Tuning an antibody Fv against ribosomal protein eS6

A glutamate on a beta strand is the landmark of this site, and the starting antibody surrounds it with lysines and hydrogen-bonding groups. It belongs to the target, small ribosomal subunit protein eS6 from Salarchaeum, an acidic chain that may represent just one domain of the protein. All structures and effects described here come from computational prediction, not measurement, and real binding may differ.

Target sequence: MATFDVVVADPEAGESHQFEVDGQDANRFLGRELGDEVDGDAVGLTGYTVELTGGSDAAGRPMRSDVRGSGLADLLLEGGPGFNPSRDGERKRVSVRGREVSEDTAQLNVKITEYGEDSVDALLGEDEESE

Starting Fv: VH: QVQLVQSGAEVKKPGASVKVSCKASGYTFIRSKVSWVRQAPGQGIEWMGWIDVLNGYTNYAQKVQGRVTMTTDRSTSTAYMDLRSLRSDDTAVYYCARQRKGFKKPPGGSGGLDVWGQGTTVTVSS VL: DVVMTQSPLSLPVTLGQPASISCRSSQSLLGNNGSIKLNWFQQRPGQSPRRLIYKASNRSSGVPDRFSGSGSGTDFTLKISRVEAEDVGFYYCMQDFQDPYTFGGGTKVEIK

Here is the predicted structure of the unmutated complex.
């Protein structure tokens, strides 16, 4: 069984929400790839659509859309996920994850692409509990 | 105050059905799952299944699969567990419990079964 | 199914003394994100269960600090630093790592 952290970006509000998914909700992401649209049910956003935009494994290795599968690859990077160059032309060989979500994935990044009827705050906002 | 309040005790004959209610208050009902568990007299605790309040999805324990239906009513913040074809070994105290989804705040609000109802005794006897 | 094994089954304790309850899982409860899906519950005589500890070591709101949880992987411990009369009852561990959620067999704590 998979358990992921998911960061849900809300472009309209300019905010993000952190959320842990497990069990059947996590299973809806397994086998999906970066760029896929996923039914928002998986992140508590029934009626919404979200897009996978990124992710990482438990060691912090980033997923990259240009790497097929879910396995590790060693890439010579000029930039993008995994390497932020300090000067023009700098390159670095790093290990990255493929674009497919798997049980090696620890965190996913998604963004809302279609909004549903209930507000994001009602669905993902902080609970205010009476105590 | 966060609370789950269950319906009263039931006495049933084998073959009948029972429907237990669980009314939630003090929190946002649609952001949770509700689990149902039971505890036979003098026994440990057995998980029966959960329902996701927002999307209506369920997952039932294999032992009760086919005999149980879990539902919710968002307008009354109430969860229901309907157990059919009752047998004497279904005699137990039935509990609903809140299963918070993966919210990071407030602290302690995520993860398993953090708030429990008071229990509903169901007795199945001939 | 994940099997949860508690020990001891019965734990007579002296008021004011520490108590310790062990729980083992048949597989790791560690999620991909580092979360440990292990909970502890207290059930006082005649009452419904109450969650004491979530994610192995975090106390639930309103739980006295004499209760602490520890462990990782497959071995977990609930400790009561100084047992009080109100701590009498049954204690259960539970995993919510995967469906079906499963409980340990319980530990009866009583004052000797």
């Amino acid at each position: 069984m998979a358990t992921f952290d998911v960061v849900v970006a809300d472009p309209e509000a300019g905010e993000s929400h952190q959320f842990e998914v497990d069990g059947q909700d996590a299973n809806r992401f397994l086998g999906r790839e970066l760029g896929d649209e996923v039914d928002g049910d998986a992140v508590g956003l029934t009626g919404y659509t979200v897009e996978l935009t990124g992710g990482s494994d438990a060691a912090g290795r980033p997923m990259r859309s240009d790497v097929r599968g879910s396995g590790l690859a060693d890439l010579l990077l000029e930039g993008g996920p995994g390497f932020n160059p300090s000067r023009d032309g700098e390159r670095k060989r790093v290990s990255v994850r493929g674009r497919e979500v798997s049980e090696d994935t620890a965190q996913l990044n998604v963004k809302i692409t279609e909004y549903g009827e209930d507000s994001v705050d009602a669905l993902l906002g902080e609970d205010e509990e009476s105590e | 105050q966060v609370q789950l309040v269950q319906s009263g005790a039931e006495v049933k004959k084998p073959g009948a059905s029972v429907k237990v209610s669980c009314k939630a208050s003090g929190y946002t009902f649609i952001r949770s799952k509700v689990s149902w568990v039971r505890q036979a007299p003098g026994q440990g605790i057995e998980w029966m299944g959960w329902i996701d309040v927002l999307n209506g999805y369920t997952n039932y324990a294999q032992k009760v699969q086919g005999r149980v239906t879990m539902t919710t009513d968002r307008s009354t913040s109430t969860a229901y567990m309907d157990l059919r074809s009752l047998r004497s070994d279904d005699t137990a105290v039935y509990y609903c419990a809140r299963q918070r989804k993966g919210f990071k705040k407030p602290p302690g609000g995520s993860g398993g079964l953090d708030v429990w109802g008071q229990g509903t005794t169901v007795t199945v006897s001939s | 199914d994940v099997v949860m094994t508690q020990s001891p089954l019965s734990l007579p304790v002296t008021l004011g003394q520490p108590a310790s309850i062990s729980c083992r899982s048949s597989q790791s409860l560690l999620g991909n994100n580092g979360s440990i899906k292990l909970n502890w519950f207290q059930q006082r005589p005649g009452q419904s269960p109450r969650r004491l500890i979530y994610k192995a070591s975090n106390r639930s709101s309103g739980v006295p600090d004499r209760f602490s949880g520890s462990g990782s992987g497959t071995d977990f411990t609930l400790k009561i630093s100084r047992v009080e009369a109100e701590d009498v009852g049954f204690y259960y561990c539970m995993q919510d790592f995967q469906d079906p959620y499963t409980f340990g067999g319980g530990t009866k704590v009583e004052i000797k």

Residues are numbered sequentially along each chain, not by an antibody scheme, and those of the binder are marked VH or VL. The landmark is target Glu20, which forms salt bridges with VL Lys37 and VL Lys55. The third VH loop lies over neighboring target Phe19, and the first VH loop reaches toward target Asp127. Each candidate carries one or more swaps made on the running best, which is initially the starting Fv, and is compared with it.

In simulations of the complex with the target, the VL Asn32Tyr + VL Asn33Ile variant binds far less favorably than the running best. Both asparagines sit in the first VL loop. VL Asn32 hydrogen bonds to the backbone of target Glu103 and Thr105, while VL Asn33 pairs backbone to backbone with target Thr3 and hydrogen bonds to target Asp5 and Glu20. The model cannot place the variant reliably, so its new contacts are unknown. Losing two small amides from a polar network is a plausible cause, but this candidate cannot divide the blame. Neither swap is kept.

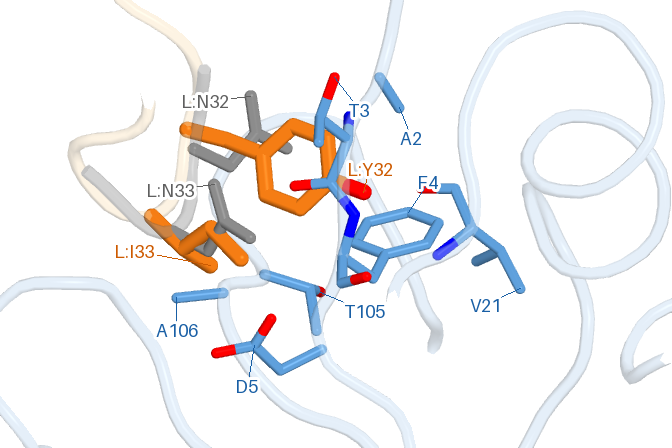
VL Asn32Tyr + VL Asn33Ile overlaid on the earlier pose near target Thr3, Asp5 and Thr105, with old side chains in gray, new ones in orange and target residues in blue. In every panel, a dashed line is a polar contact in that particular model; the text goes by what most predictions agree on, which may be fewer bonds.

Variant VH Arg98Lys behaves in the model as a severely compromised binder. The arginine, at the base of the third VH loop, forms a salt bridge with target Glu129, and with lysine no dependable pose emerges. Lysine keeps the charge but has less reach and fewer hydrogen-bond donors. That may matter in this design, although the contacts alone hardly explain so large a drop. The arginine stays.

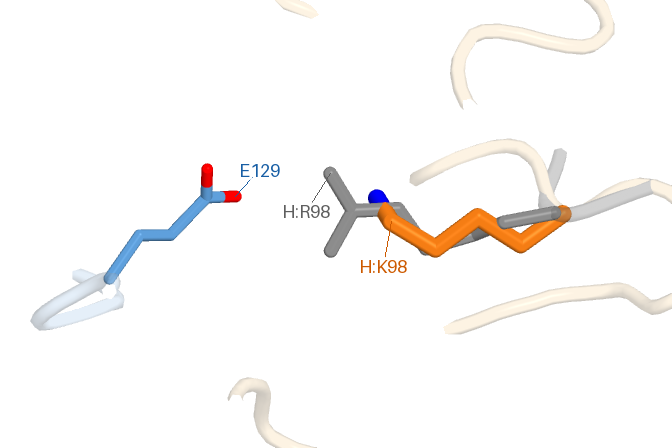
VH Arg98Lys overlaid on the earlier pose beside target Glu129.

If you make VH Tyr57Phe in this binder, predicted binding to the target stays about level. The tyrosine, in the second VH loop, hydrogen bonds to target Arg28 and Asp41. Phenylalanine lacks the hydroxyl, loses both bonds and only grazes target Gln24. These bonds seem to be worth little, perhaps because water can satisfy the same groups. The running best is unchanged.

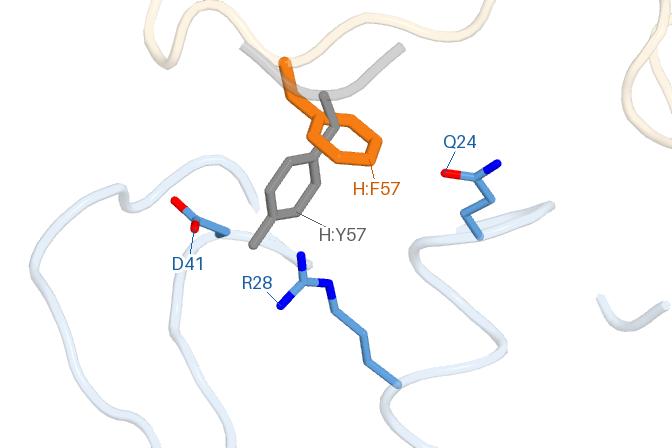
VH Tyr57Phe with target Gln24, Arg28 and Asp41.

With VH Leu54Ile + VH Lys104Ile applied, binding to the target is predicted to be enhanced. In the second VH loop, Leu54 rests against target Thr46 and Leu123, and the isoleucine keeps only the Leu123 contact. In the third, VH Lys104 forms a salt bridge with target Asp5 and leans on Gln18, whereas its replacement packs against target Asp5, Gln18 and Phe19. VH Tyr57 also settles against target Asp41. Trading an exposed ion pair for broader packing could account for the gain, but neither swap is tested alone. Both go forward in the new running best.

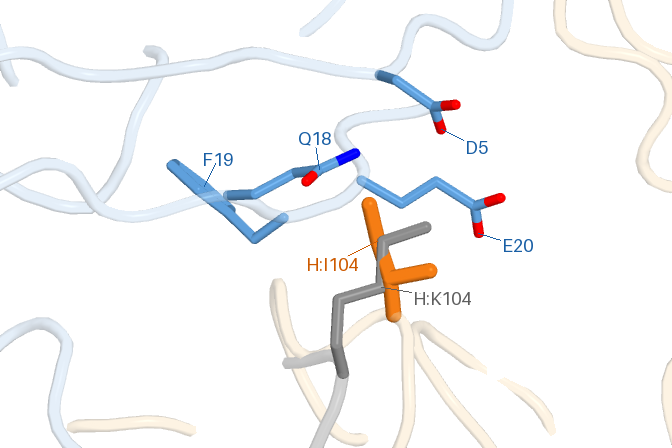
VH Lys104Ile with target Asp5, Gln18, Phe19 and Glu20.

With VH Gly102Ile, the binder likely ranks above the running best. By now this glycine in the third VH loop only brushes target Gln18, Phe19 and Glu20. The isoleucine likewise makes light contact with Phe19 and Glu20, and VL Asn32 gains packing against target Thr3. Such small changes do not explain the result well. A branched hydrophobic side chain may suit the surroundings of Phe19, or it may restrain a loop that glycine leaves flexible. The swap joins the running best.

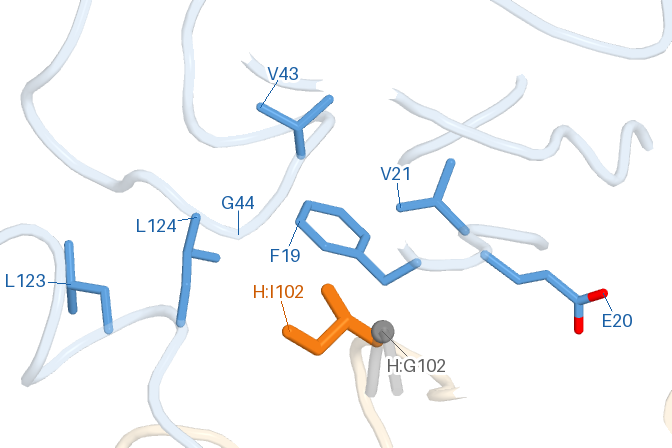
VH Gly102Ile with target Phe19, Glu20, Val43, Leu123 and Leu124.

In simulations, the VL Asn33Ile variant binds much less favorably than the running best. The asparagine fits against target Thr3, Phe4 and Asp5 and hydrogen bonds to Asp5 and Glu20, while the isoleucine variant has no trustworthy pose. Isoleucine is of similar size, but it branches near the backbone and offers the carboxylates no side-chain donor. This swap is enough for a large predicted loss without VL Asn32Tyr, whose own effect remains unknown. It is discarded.

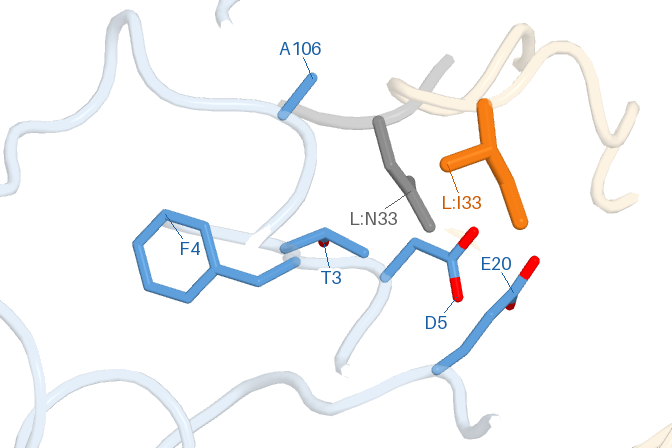
VL Asn33Ile with target Thr3, Phe4, Asp5, Glu20 and Ala106.

Variant VH Arg98Lys, now made on a design carrying three new isoleucines, is modelled as roughly equivalent to the running best. The salt bridge to target Glu129 disappears, and the lysine finds no lasting partner. Elsewhere, VH Lys101 gains a salt bridge with target Asp25 and a hydrogen bond to the backbone of target Asp41, against which VH Asn55 now packs. These contacts, or the earlier swaps, may make up for the loss. The same swap can evidently fare very differently in another background. With no gain, it is not adopted.

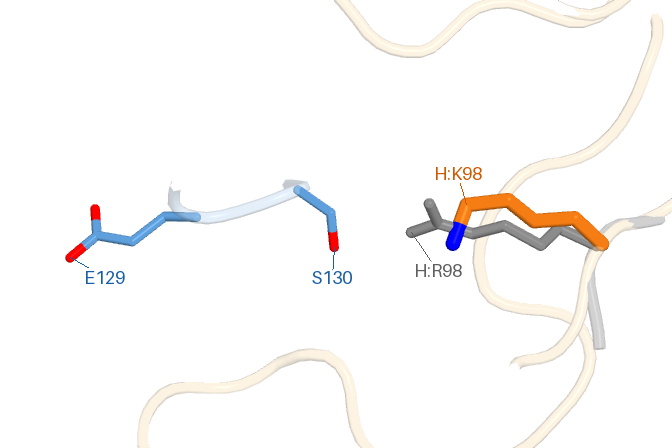
VH Arg98Lys with target Glu129 and Ser130.

If you make VH Tyr57Gly, binding to the target is expected to stay put. In the current design the tyrosine only skims target Arg28 and Asp41. Glycine makes no consistent contact, while VH Lys101 picks up packing against target Asp25. Together with the phenylalanine result, this suggests that neither the hydroxyl nor the ring contributes much. The tyrosine remains.

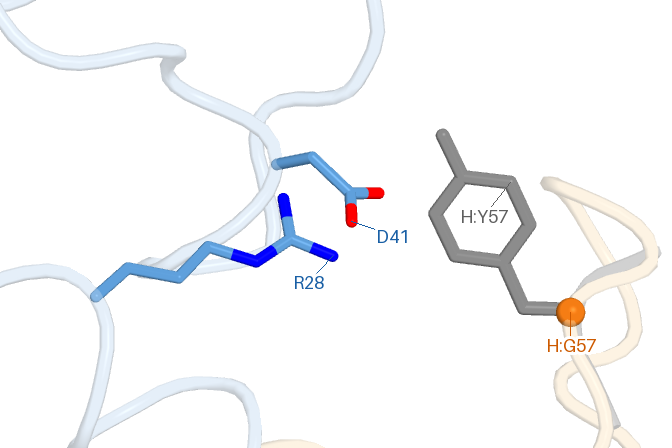
VH Tyr57Gly with target Arg28 and Asp41.

With VH Lys101Leu applied, binding to the target is presumably reduced, according to the model. In the running best this third-loop lysine just touches target Gly44, whereas leucine packs against target Phe19. More packing thus comes with a poorer result, which the contacts alone do not explain. One reading is that a positive charge is useful near target Asp25 and Asp41, which the lysine reaches in other candidates. The swap is dropped.

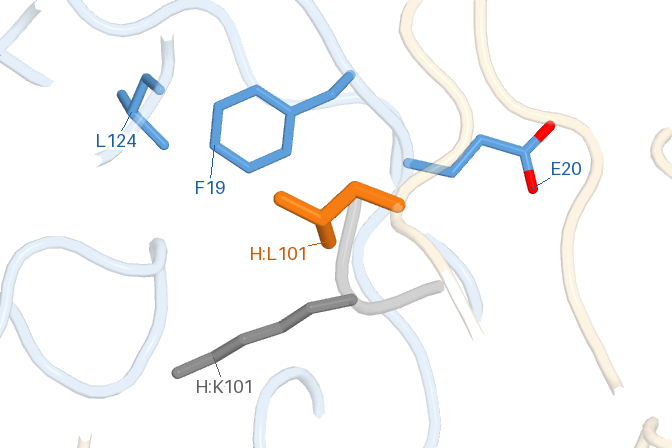
VH Lys101Leu, with the earlier binder overlaid on the new pose, near target Phe19, Glu20 and Leu124.

With VL Ser60Ala, the binder likely ranks alongside the running best. Neither serine nor alanine at this position in the second VL loop stays in contact with the target, so removing the hydroxyl probably leaves the interface undisturbed. The serine is retained.

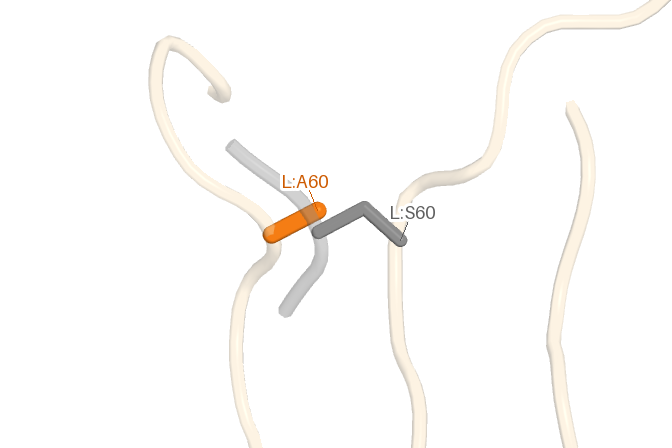
VL Ser60Ala, with no target residue near enough to be drawn.

In simulations of the complex, the VH Arg31Lys + VL Gly31Leu variant binds far less favorably than the running best. VH Arg31, in the first VH loop, hydrogen bonds to the backbone of target Asp121, Ala122 and Gly125, packs against Leu123 and forms a salt bridge with Asp127. VL Gly31, in the first VL loop, lies lightly against target Thr3. The variant's placement is too uncertain to give new contacts. Lysine may be unable to match the spread of donors on arginine, and leucine may crowd or distort the VL loop. Either could be responsible, and both are left behind.

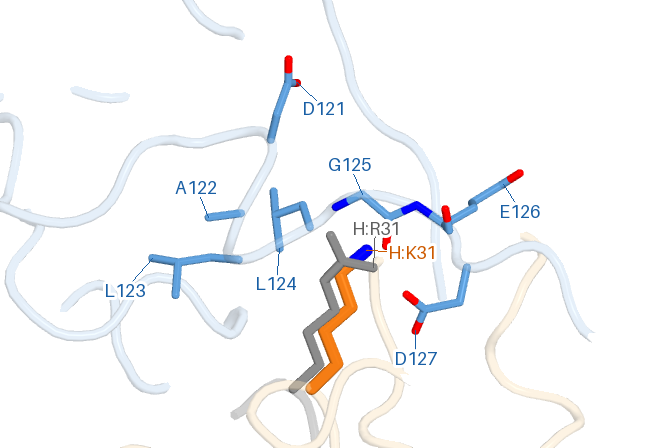
VH Arg31Lys overlaid on the earlier pose beside target Asp121 through Asp127.

Variant VL Asn33Arg behaves in the prediction as a badly compromised binder. The asparagine's snug bonds to target Thr3, Asp5 and Glu20 give way to a complex the model cannot settle on. Arginine might seem a natural partner for two carboxylates, but it is much longer than asparagine. Taken with the isoleucine result, this suggests that the spot needs the right shape as well as hydrogen-bond donors. The asparagine stays.

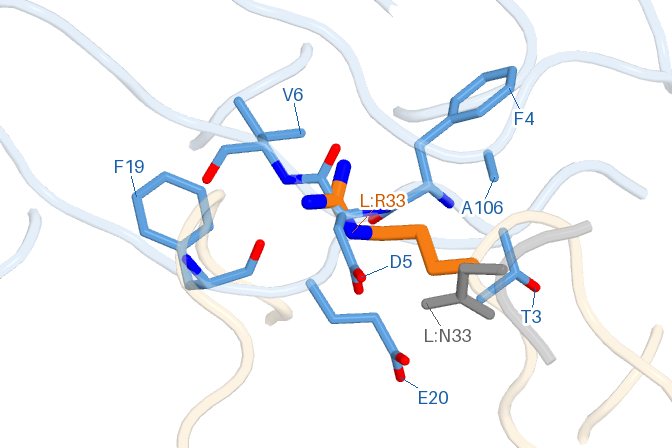
VL Asn33Arg overlaid on the earlier pose near target Thr3, Asp5, Phe19 and Glu20.

If you make VH Gly112Asn, predicted binding to the target goes up. The glycine, late in the third VH loop, has no persistent target contact, and the asparagine just reaches target Asp22. An amide is a reasonable neighbor for a carboxylate, but so faint a contact is a thin explanation, and steadying of this glycine-rich loop may contribute. This candidate becomes the running best.

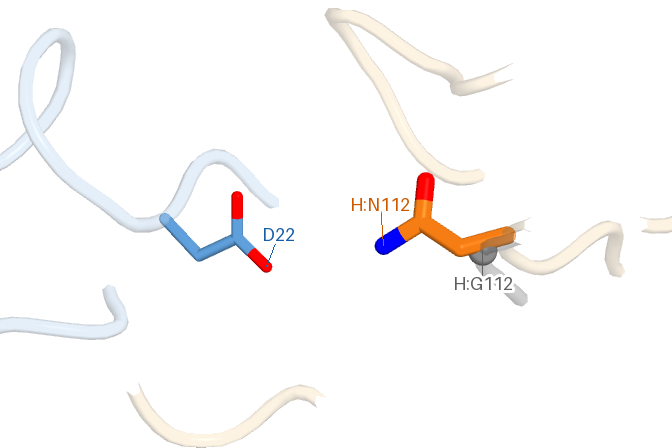
VH Gly112Asn with target Asp22.

With VL Asn33Trp applied, modelled binding to the target is sharply reduced. The asparagine is enclosed by target Thr3, Phe4, Asp5 and Ala106 and still bonds to Asp5 and Glu20. Tryptophan yields no reliable pose, probably because its bulky ring can neither fit there nor reproduce those bonds. Like isoleucine and arginine, it is set aside.

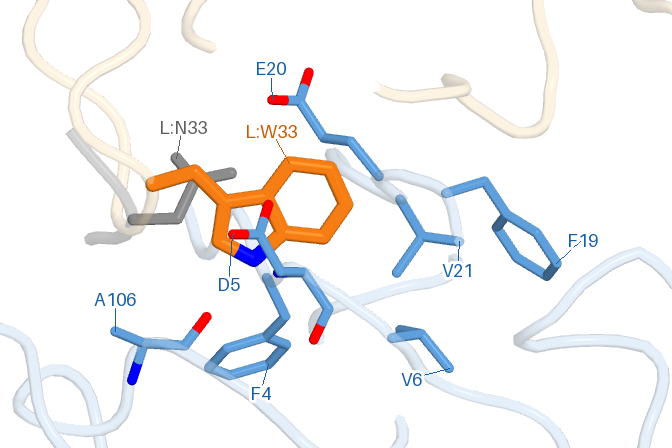
VL Asn33Trp overlaid on the earlier pose near target Phe4, Asp5, Glu20 and Ala106.

The best design overall carries VH Leu54Ile + VH Gly102Ile + VH Lys104Ile + VH Gly112Asn, with VL unchanged. It is predicted to bind far better than the starting Fv, and its interface is modelled with confidence.

Final Fv: VH: QVQLVQSGAEVKKPGASVKVSCKASGYTFIRSKVSWVRQAPGQGIEWMGWIDVINGYTNYAQKVQGRVTMTTDRSTSTAYMDLRSLRSDDTAVYYCARQRKIFIKPPGGSGNLDVWGQGTTVTVSS VL: DVVMTQSPLSLPVTLGQPASISCRSSQSLLGNNGSIKLNWFQQRPGQSPRRLIYKASNRSSGVPDRFSGSGSGTDFTLKISRVEAEDVGFYYCMQDFQDPYTFGGGTKVEIK

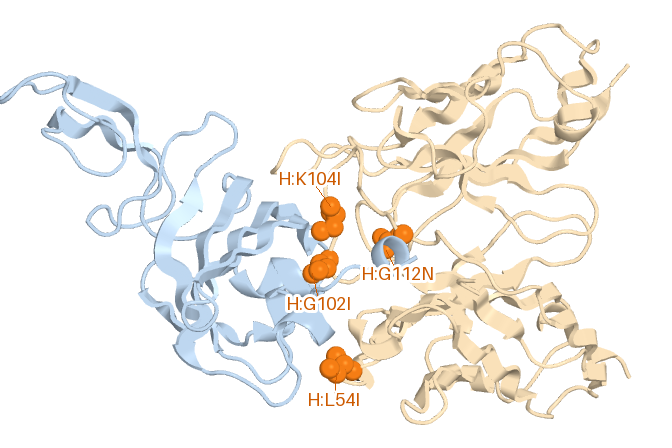
The whole final complex, with the target in pale blue, the binder in pale orange and the side chains that differ from the start as orange spheres.

For this target, the predictions favor a precise polar fit along the strands. VL position 33 wants its compact asparagine, bonded to target Thr3, Asp5 and Glu20, so avoid branched, long or bulky replacements like those tried. VL Ser35, Lys37 and Lys55 complete the setting around target Glu20, though they are not varied here. VH Arg31 holds the target backbone and Asp127 and is prudent to keep, even though its swap is never isolated.

In the third VH loop, the predictions favor hydrophobic side chains and positive charge in specific places. In the final model VH Ile102 packs against target Phe19 and Leu124, and VH Lys101 forms a salt bridge with target Asp41, so avoid trading that charge for leucine. Asparagine is preferred to glycine at VH position 112. VH Ile54 and VH Ile104, which end up against target Thr46 and Glu126 respectively, are supported only as a pair. VH Tyr57 and VL Ser60 appear tolerant, while the need for VH Arg98 depends on the background. Extra negative charge is probably best avoided, since VH Asp52 already lies close to target Asp25 and Asp41 and VL Asp96 close to target Asp22, although no candidate tests that idea.